# Antibody Fv variants against asparagine synthetase B

The target was asparagine synthetase B from Bacteroidota, possibly a single domain of it.

Target sequence: MKAMIKSATMVLAAMTISVNAFAQETKKPASPAATATGKIKDANITIAYASPSVKDRKIWGDLVAYDKVWRAGANEATTFETDKDVTVQGKKLPAGKYSFFLVPKESGTWTAVFNKESKQWGAYKYEESKDALRVDVKTKALQTKQETLVYKIDSNGFTMDWDKISVPVEIK

Starting Fv, with heavy (HC) and light (LC) chains each numbered sequentially: VH: QITLKESGPTLVKPTQTLTLTCTFSGFSLSQGMAIASWIRQPPGKALEWLALIDEYNDEYNNPSLKSRLTVTKDTSKNQVVLTMTNMDPVDTATYYCARLGFKLVFDYWGQGTLVTVSS VL: DIQMTQSPSSLSTSVGDRVTITCRASQGIDKQLAWYQQKPGKAPKLLIYEASKLQSGVASRFSGSGSGTDFTFTISSLQPEDVATYFCQQKFEYPFTFGQGTKLEIK

Folding the sequences together gives this model.
């Protein structure tokens, strides 16, 4: 928050080293930040992430390895925040803010991971001992390629769609 | 079998822009584990991480260098390019390219290239 | 930025001796620390990651320990080929930072 507010300052030179620095720092990232918000029953859900693009690359099994923890996004780890206790794929997750990871599997049944360390860069320092929850999720094929990774929240949970795969996570 | 090689000028005058190229062999930058980084070492001093470009082409720069740095990746040439503006004699260092591997460690390094900034 | 401070700055000892080098972080970094070996005129080589895990192909005489702010690197029995400068690196947060190095020599 504070660093981004300073980076967004548009004021002139007396106040204004920020204008020149801001211009230098305003290159569009390849994977822009995004946020999905929604309400599931009484719980307010926020998913903050960065959205990579396919760009004619082979994603599953190449750019994103099978059988390894993946940040399910780009840049900083994707976060999942809920202000109430929720049930995720039939298992309880306490209110709080978590890093969200996926473990892609060639079988099509992936693992969704909610990790207590909510601030971490990607999955590179991921520690399984800090997992609050691990659940199985069944992926679905998309008929139309989803070029940019997107999270959507509805009354039944959320999905992550990217390339030709949709990952629905049930939340009650 | 994986090698990285830096190329570019070895002598630069103050205020000029440095451009260095890192060429990967034995490994394709189109693969998802291909996070390339630039690191420098002034003579007799500690290593300093400069910048990286990840598998999505997102750049991360050392904030101490105030956006003097740009890193680009050309997968068709298997190359990563560092551009550093407004060079100064204090920027004299050996410049390394390295691969940032699993667990955030630099597992493969180039030989390094000494860049001298002299008026 | 997380500052990494190594001790000693240089060390001279005999073949067969046990070598101990320390690294202190300016804040807690859990076990997010790596150790590198750099021989004169060469690029660094990764030895230890996550404070204590030995990189593949690295001799077992090298080891590491520690957590939080205080870390130790050990060579159990110094060999002639171990003459080098040794660096720690934190990987806890951006920007990644390195210790200033410990130059190891043989008497």
């Amino acid at each position: 928050m504070k660093a981004m507010i300073k980076s967004a300052t548009m004021v002139l030179a007396a106040m204004t080293i920020s204008v020149n620095a801001f211009a230098q720092e305003t290159k569009k990232p390849a994977s822009p930040a995004a946020t999905a918000t929604g309400k599931i029953k009484d719980a307010n859900i926020t998913i903050a992430y960065a959205s990579p693009s396919v760009k004619d690359r082979k994603i599953w099994g190449d750019l994103v390895a099978y059988d390894k923890v993946w940040r399910a996004g780009a840049n900083e780890a994707t976060t999942f925040e809920t202000d109430k206790d929720v049930t995720v794929q039939g298992k309880k997750l306490p209110a709080g803010k978590y890093s969200f990871f996926l473990v892609p599997k060639e079988s099509g049944t992936w693992t969704a991971v909610f990790n207590k360390e909510s601030k971490q860069w990607g999955a590179y320092k991921y520690e399984e001992s800090k997992d609050a929850l691990r659940v199985d999720v069944k992926t679905k094929a998309l008929q139309t390629k989803q070029e940019t990774l997107v999270y959507k929240i509805d009354s039944n949970g959320f999905t992550m769609d990217w390339d030709k795969i949709s990952v629905p996570v049930e939340i009650k | 079998q994986i090698t990285l090689k830096e190329s570019g000028p070895t002598l630069v005058k103050p205020t000029q822009t440095l451009t260095l190229t890192c060429t990967f062999s034995g490994f394709s930058l189109s693969q998802g584990m291909a996070i390339a980084s630039w690191i420098r070492q002034p003579p007799g001093k500690a290593l300093e991480w400069l910048a990286l470009i990840d598998e999505y082409n997102d750049e991360y720069n050392n904030p101490s260098l105030k956006s003097r740095l740009t890193v680009t990746k050309d997968t068709s040439k298997n190359q990563v390019v560092l551009t550093m503006t407004n060079m100064d004699p204090v920027d004299t260092a050996t410049y390394y390219c390295a691969r940032l591997g699993f667990k955030l460690v630099f597992d493969y390094w180039g030989q390094g290239t000494l860049v001298t900034v002299s008026s | 930025d997380i500052q990494m401070t190594q001790s000693p700055s240089s060390l001279s000892t005999s073949v067969g001796d046990r070598v101990t080098i320390t690294c202190r972080a300016s804040q807690g970094i859990d076990k997010q620390l790596a150790w590198y070996q750099q021989k004169p005129g060469k690029a660094p080589k990764l030895l230890i990651y996550e404070a204590s895990k030995l990189q593949s192909g690295v001799a077992s005489r090298f080891s590491g320990s520690g957590s939080g702010t205080d870390f130790t690197f050990t060579i159990s029995s110094l060999q002639p080929e171990d003459v080098a400068t040794y660096f720690c690196q934190q990987k806890f947060e951006y920007p990644f930072t390195f210790g200033q190095g410990t130059k190891l020599e043989i008497k």

All structures and binding changes were predicted computationally, and none was measured.

## HC I35→V + LC F96→D

In the starting design, the first incumbent, HC I35 of CDR-H1 rested against target Y124, and LC F96 of CDR-L3 grazed target W121. The double mutant was predicted to bind less avidly. It could not be placed with confidence. Trimming one hydrophobic side chain and charging another may have left these target aromatics poorly covered.

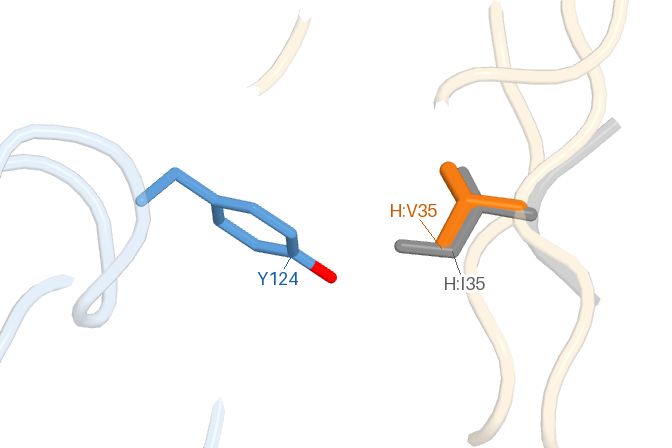
HC I35→V overlaid on the incumbent's pose near target Y124, with the old side chain gray, the new one orange and the target blue. In every panel, a dashed line is a polar contact in that particular model; the description keeps to bonds found in a majority of the models.

## HC D58→S + HC K103→H

HC D58 of CDR-H2 hydrogen-bonded to the backbone of target A30 and S31 and to the S31 side chain, and packed against both residues and N75. HC K103 of CDR-H3 lightly touched target Y124 and Y126. Against the incumbent, the variant lost on predicted affinity. No reliable pose emerged. Loss of the aspartate's hydrogen bonds is a plausible cause, although the mutations were not separated.

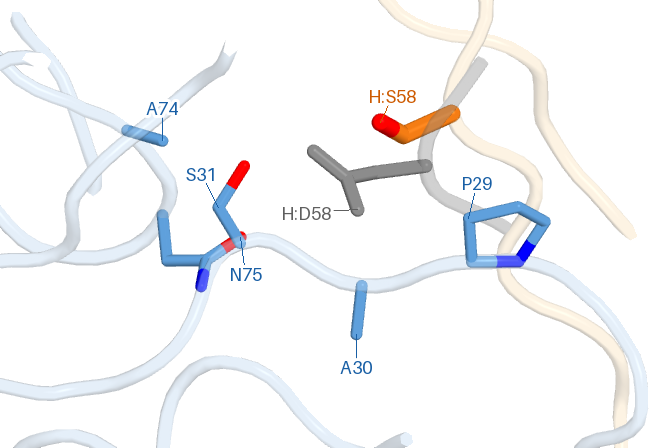
HC D58→S with target P29, A30, S31, A74 and N75.

## HC D58→R + LC F92→D

HC D58 held the target's A30–S31 loop, while LC F92 of CDR-L3 made a backbone hydrogen bond to target K125. Together, the mutations strongly disfavored modelled binding. The pose was uncertain. Arginine probably suits a site that holds a small carboxylate poorly, but the LC mutation may have contributed.

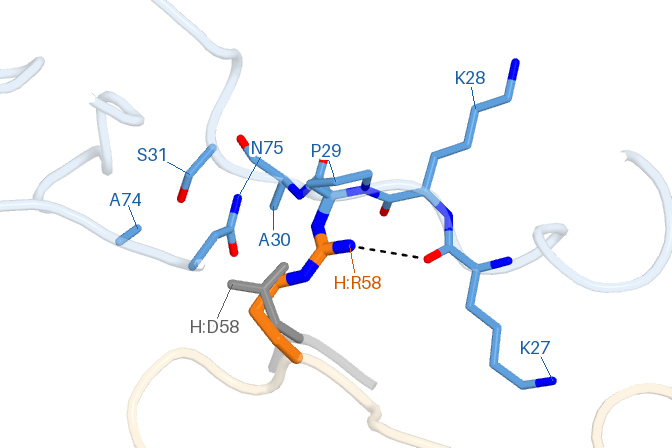
HC D58→R with target K27, K28, P29, A30, S31, A74 and N75.

## HC D54→W

HC D54 of CDR-H2 formed a salt bridge with target R71. The computed interaction suffered with tryptophan there. No dependable structure was obtained, but the indole may have been too bulky for this position.

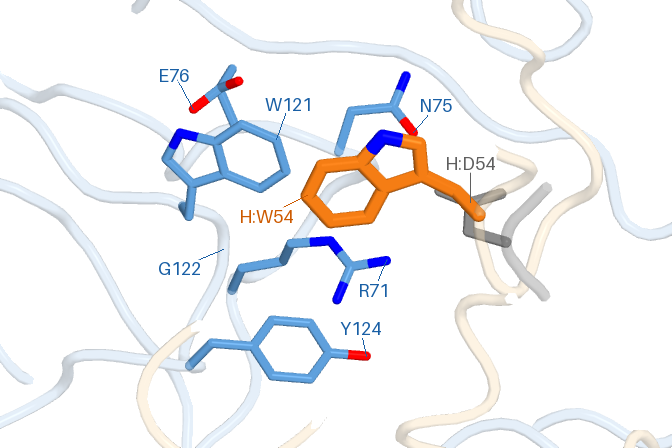
HC D54→W with target R71, N75, E76, W121, G122 and Y124.

## HC I35→T

HC I35 packed against target Y124. The mutant was expected to bind about as well as the incumbent and was not kept. Threonine hydrogen-bonded to Y124, and HC L100 gained packing on the same ring. LC contacts with target K125 and K130 disappeared, possibly offsetting these gains.

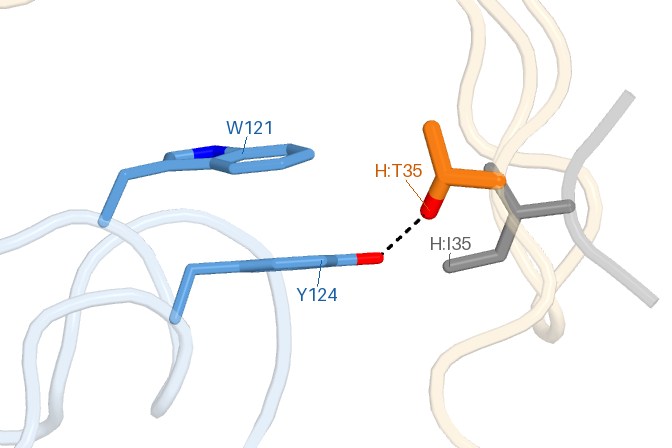
HC I35→T with target W121 and Y124.

## HC E55→V

HC E55 of CDR-H2 formed a salt bridge with target R71, packed against L63 and made a backbone hydrogen bond to R57. The variant lost heavily to the incumbent on predicted affinity. Its placement was unresolved. Valine cannot pair with R71, which suggests that the glutamate's charge and reach mattered.

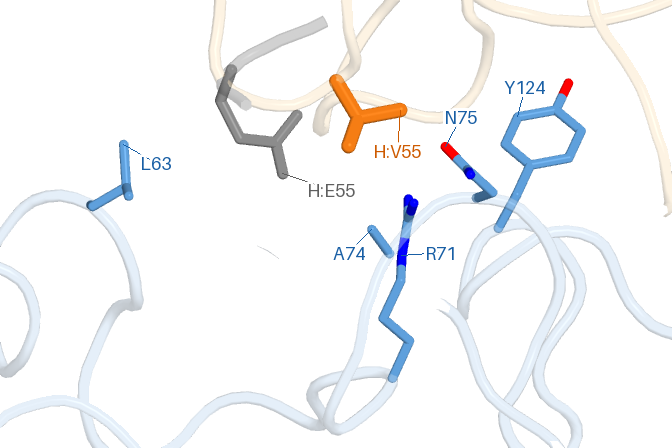
HC E55→V with target L63, R71, A74, N75 and Y124.

## HC D54→S + LC F92→I

HC D54 paired with target R71, and the LC F92 backbone bonded to target K125. The mutations had a roughly neutral influence on modelled binding, and the incumbent stayed. The pose shifted, leaving the serine just touching target N75 and the isoleucine just touching K125. HC D58 gained a hydrogen bond to N75, while LC D30 and LC Q32 lost their contacts. The HC D54 salt bridge thus seemed dispensable, pointing to bulk as the problem with tryptophan.

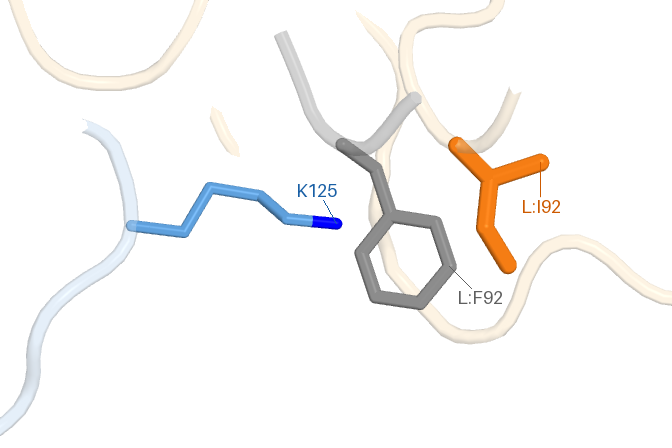
LC F92→I with target K125.

## HC Y56→F

HC Y56 of CDR-H2 nestled among target P52, L63, R71 and A74, hydrogen-bonding to W70 and the G73 backbone. The predicted interaction suffered greatly. The variant had no trustworthy pose. Because only the hydroxyl was removed, its hydrogen bonds probably anchored the ring in this pocket.

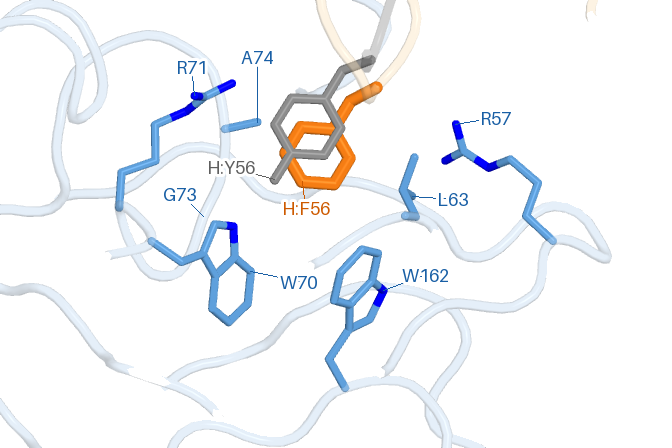
HC Y56→F with target R57, L63, W70, R71, G73, A74 and W162.

## LC K91→T

LC K91 of CDR-L3 made only marginal contact with target K125. The mutant was predicted to bind more avidly and became the incumbent. Threonine also scarcely reached K125, and the salt bridge from LC D30 to target K130 was lost, so the contacts did not explain the gain. Relief of repulsion between the lysines is one possibility.

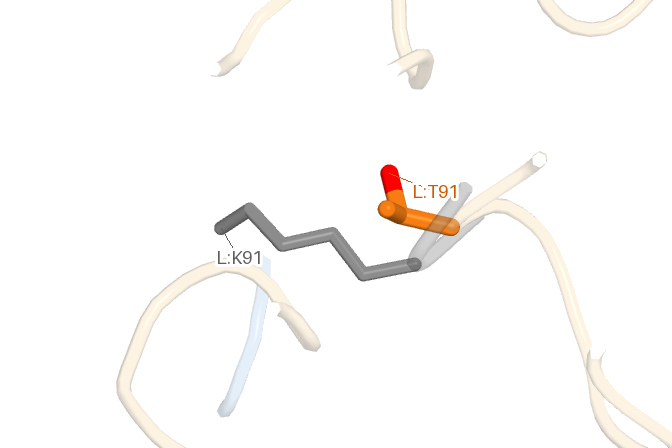
LC K91→T, with no target residue near enough to draw.

## HC Y60→L

HC Y60 of CDR-H2 packed against and hydrogen-bonded to target N75 and W121. The variant roughly tied with the incumbent on computed affinity and was set aside. Leucine still packed on W121, which gained contact with HC I35 but lost LC Y94 and LC F96. The tyrosine's hydrogen bonds apparently contributed little.

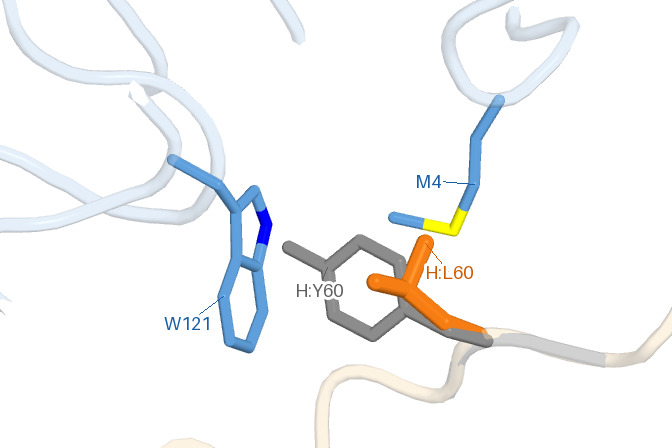
HC Y60→L with target M4 and W121, the old binder overlaid on the new pose.

## LC Q32→S + LC Y94→F

LC Q32 of CDR-L1 lay against target K125, and LC Y94 of CDR-L3 against target W121. The pair favored predicted binding and was carried forward. Serine hydrogen-bonded to K125, and phenylalanine stayed on W121. Elsewhere, HC G32 gained a backbone hydrogen bond with target L63, HC K103 a salt bridge with target E127, and HC I35 packing on W121. HC L52 and LC F96 left W121, and LC F92 lost its bond to K125. The new polar contacts may explain the gain, which cannot be assigned to either mutation alone.

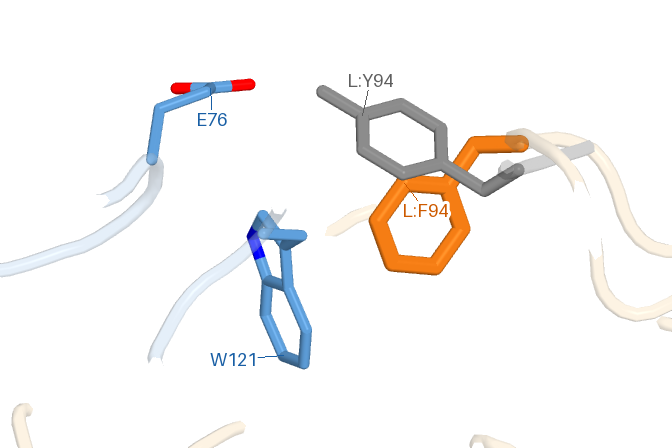
LC Y94→F with target E76 and W121.

## HC G101→L + HC L104→Y

In CDR-H3, HC G101 brushed target Y124, and HC L104 packed against target W121, Y124 and K125. The modelled interaction suffered. Tyrosine kept that packing and bonded to the W121 backbone, HC L52 returned to W121, and the new leucine hardly engaged Y124. However, HC F102 lost its packing on Y124, and LC T91 its backbone bond to K125. The combined bulk may have displaced these neighbors.

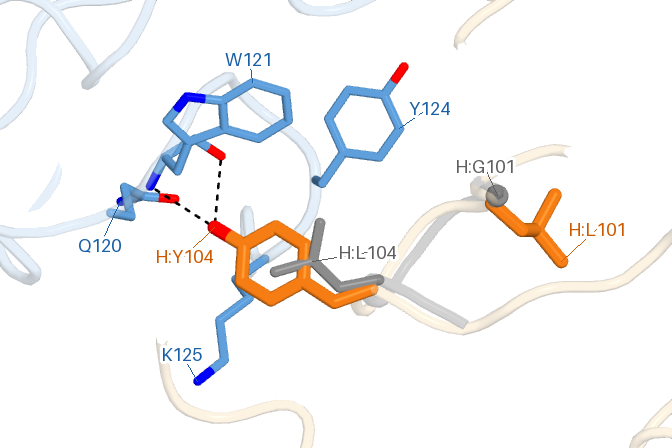
HC G101→L + HC L104→Y with target Q120, W121, Y124 and K125.

## HC Y60→K

HC Y60 still made packing contacts and hydrogen bonds with target N75 and W121. The mutant was expected to bind more avidly and replaced the incumbent. Lysine formed a salt bridge with target E76 while lying against W121, which also regained HC L52. HC Y56 lost its packing on target G73. Since leucine had preserved W121 packing without benefit, the charge pair was the likely advantage.

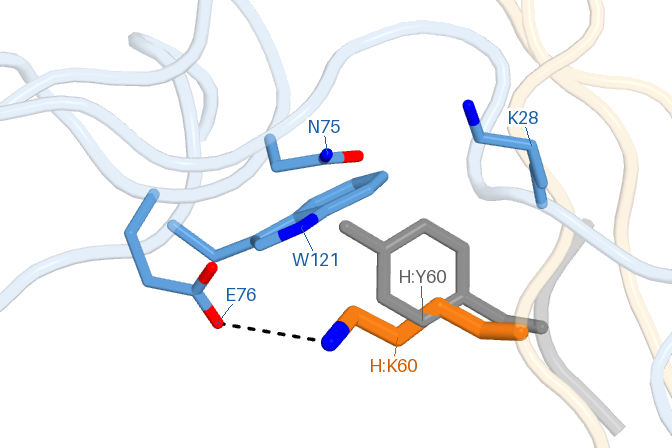
HC Y60→K with target K28, N75, E76 and W121.

## HC D58→I

HC D58 hydrogen-bonded to target A30 and S31 and packed against them and N75. Against the incumbent, the variant lost badly on predicted affinity. Isoleucine only skimmed these residues and A74, and the backbone bonds from HC G32 to target L63 and from HC E55 to target R57 were lost. A nonpolar side chain cannot replace the carboxylate's hydrogen bonds, and a need for them would also fit the serine and arginine designs.

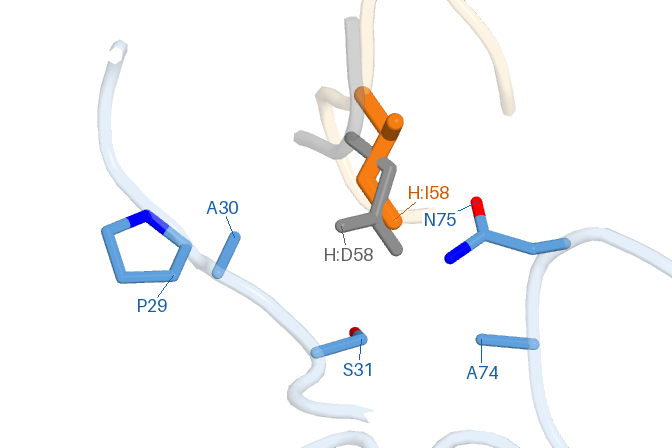
HC D58→I with target P29, A30, S31, A74 and N75.

## HC I35→T + HC N57→D

HC I35 packed against target W121 and Y124, while HC N57 of CDR-H2 made glancing contact with target A30 and R57. The mutations favored computed binding, and both were retained. Threonine again hydrogen-bonded to Y124, with HC L100 packing alongside, and aspartate formed a salt bridge with target K55. HC Y56 lost its packing on target W162. Because HC I35→T alone had been neutral, the aspartate probably supplied the gain, although the background had since changed.

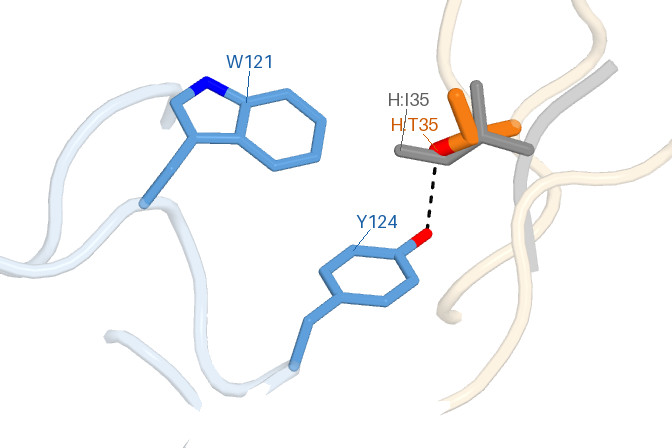
HC I35→T, in the design also carrying HC N57→D, with target W121 and Y124.

## HC S30→L

HC S30 of CDR-H1 scarcely contacted target D62 and L63. The predicted interaction was essentially unaffected, and the mutation was not kept. Leucine packed against target R57, a contact perhaps too peripheral to matter.

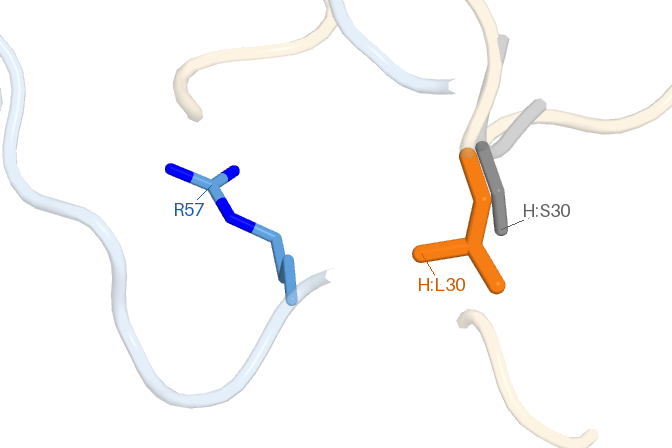
HC S30→L with target R57.

## HC L104→I

HC L104 sat against target W121, Y124 and K125. The mutant was predicted to bind less avidly than the incumbent. Isoleucine kept Y124 and K125 but lost W121, suggesting that branching nearer the backbone fitted this site less well.

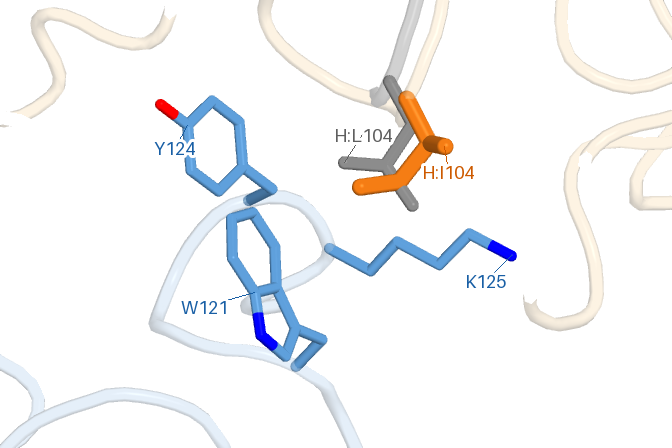
HC L104→I with target W121, Y124 and K125.

## HC I35→T + HC N57→D + HC Y60→K + LC Q32→S + LC K91→T + LC Y94→F

The best design carried these six mutations. It was predicted to bind far better than the start, and its interface was modelled with confidence.

Final sequence: VH: QITLKESGPTLVKPTQTLTLTCTFSGFSLSQGMATASWIRQPPGKALEWLALIDEYDDEKNNPSLKSRLTVTKDTSKNQVVLTMTNMDPVDTATYYCARLGFKLVFDYWGQGTLVTVSS VL: DIQMTQSPSSLSTSVGDRVTITCRASQGIDKSLAWYQQKPGKAPKLLIYEASKLQSGVASRFSGSGSGTDFTFTISSLQPEDVATYFCQQTFEFPFTFGQGTKLEIK

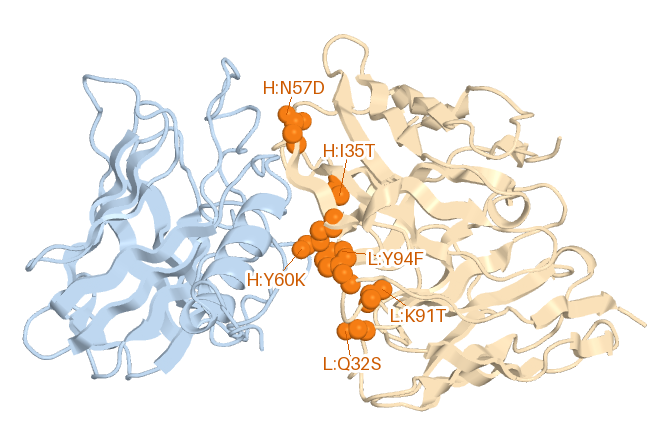
The final complex, with the target pale blue, the binder pale orange and the side chains that differ from the start as orange spheres.

The predictions favored a largely acidic CDR-H2 built around three residues: HC E55 paired with target R71, HC Y56 with its hydroxyl bonded to target W70 and G73, and HC D58 bonded to target S31. Complementary charges nearby appeared to help, with aspartate at HC 57 facing target K55 and lysine at HC 60 facing target E76.

Around target W121, Y124 and K125, they favored leucine at HC 104, accompanied by hydrophobic packing from HC L100, HC F102 and LC F94. The best design placed small hydroxyl-bearing residues at HC 35, LC 32 and LC 91, and paired HC K103 with target E127.

The predictions argued most strongly against removing the HC Y56 hydroxyl or the carboxylates at HC 55 and HC 58. They also disfavored tryptophan at HC 54, isoleucine at HC 104, and enlarging HC 101 and HC 104 together.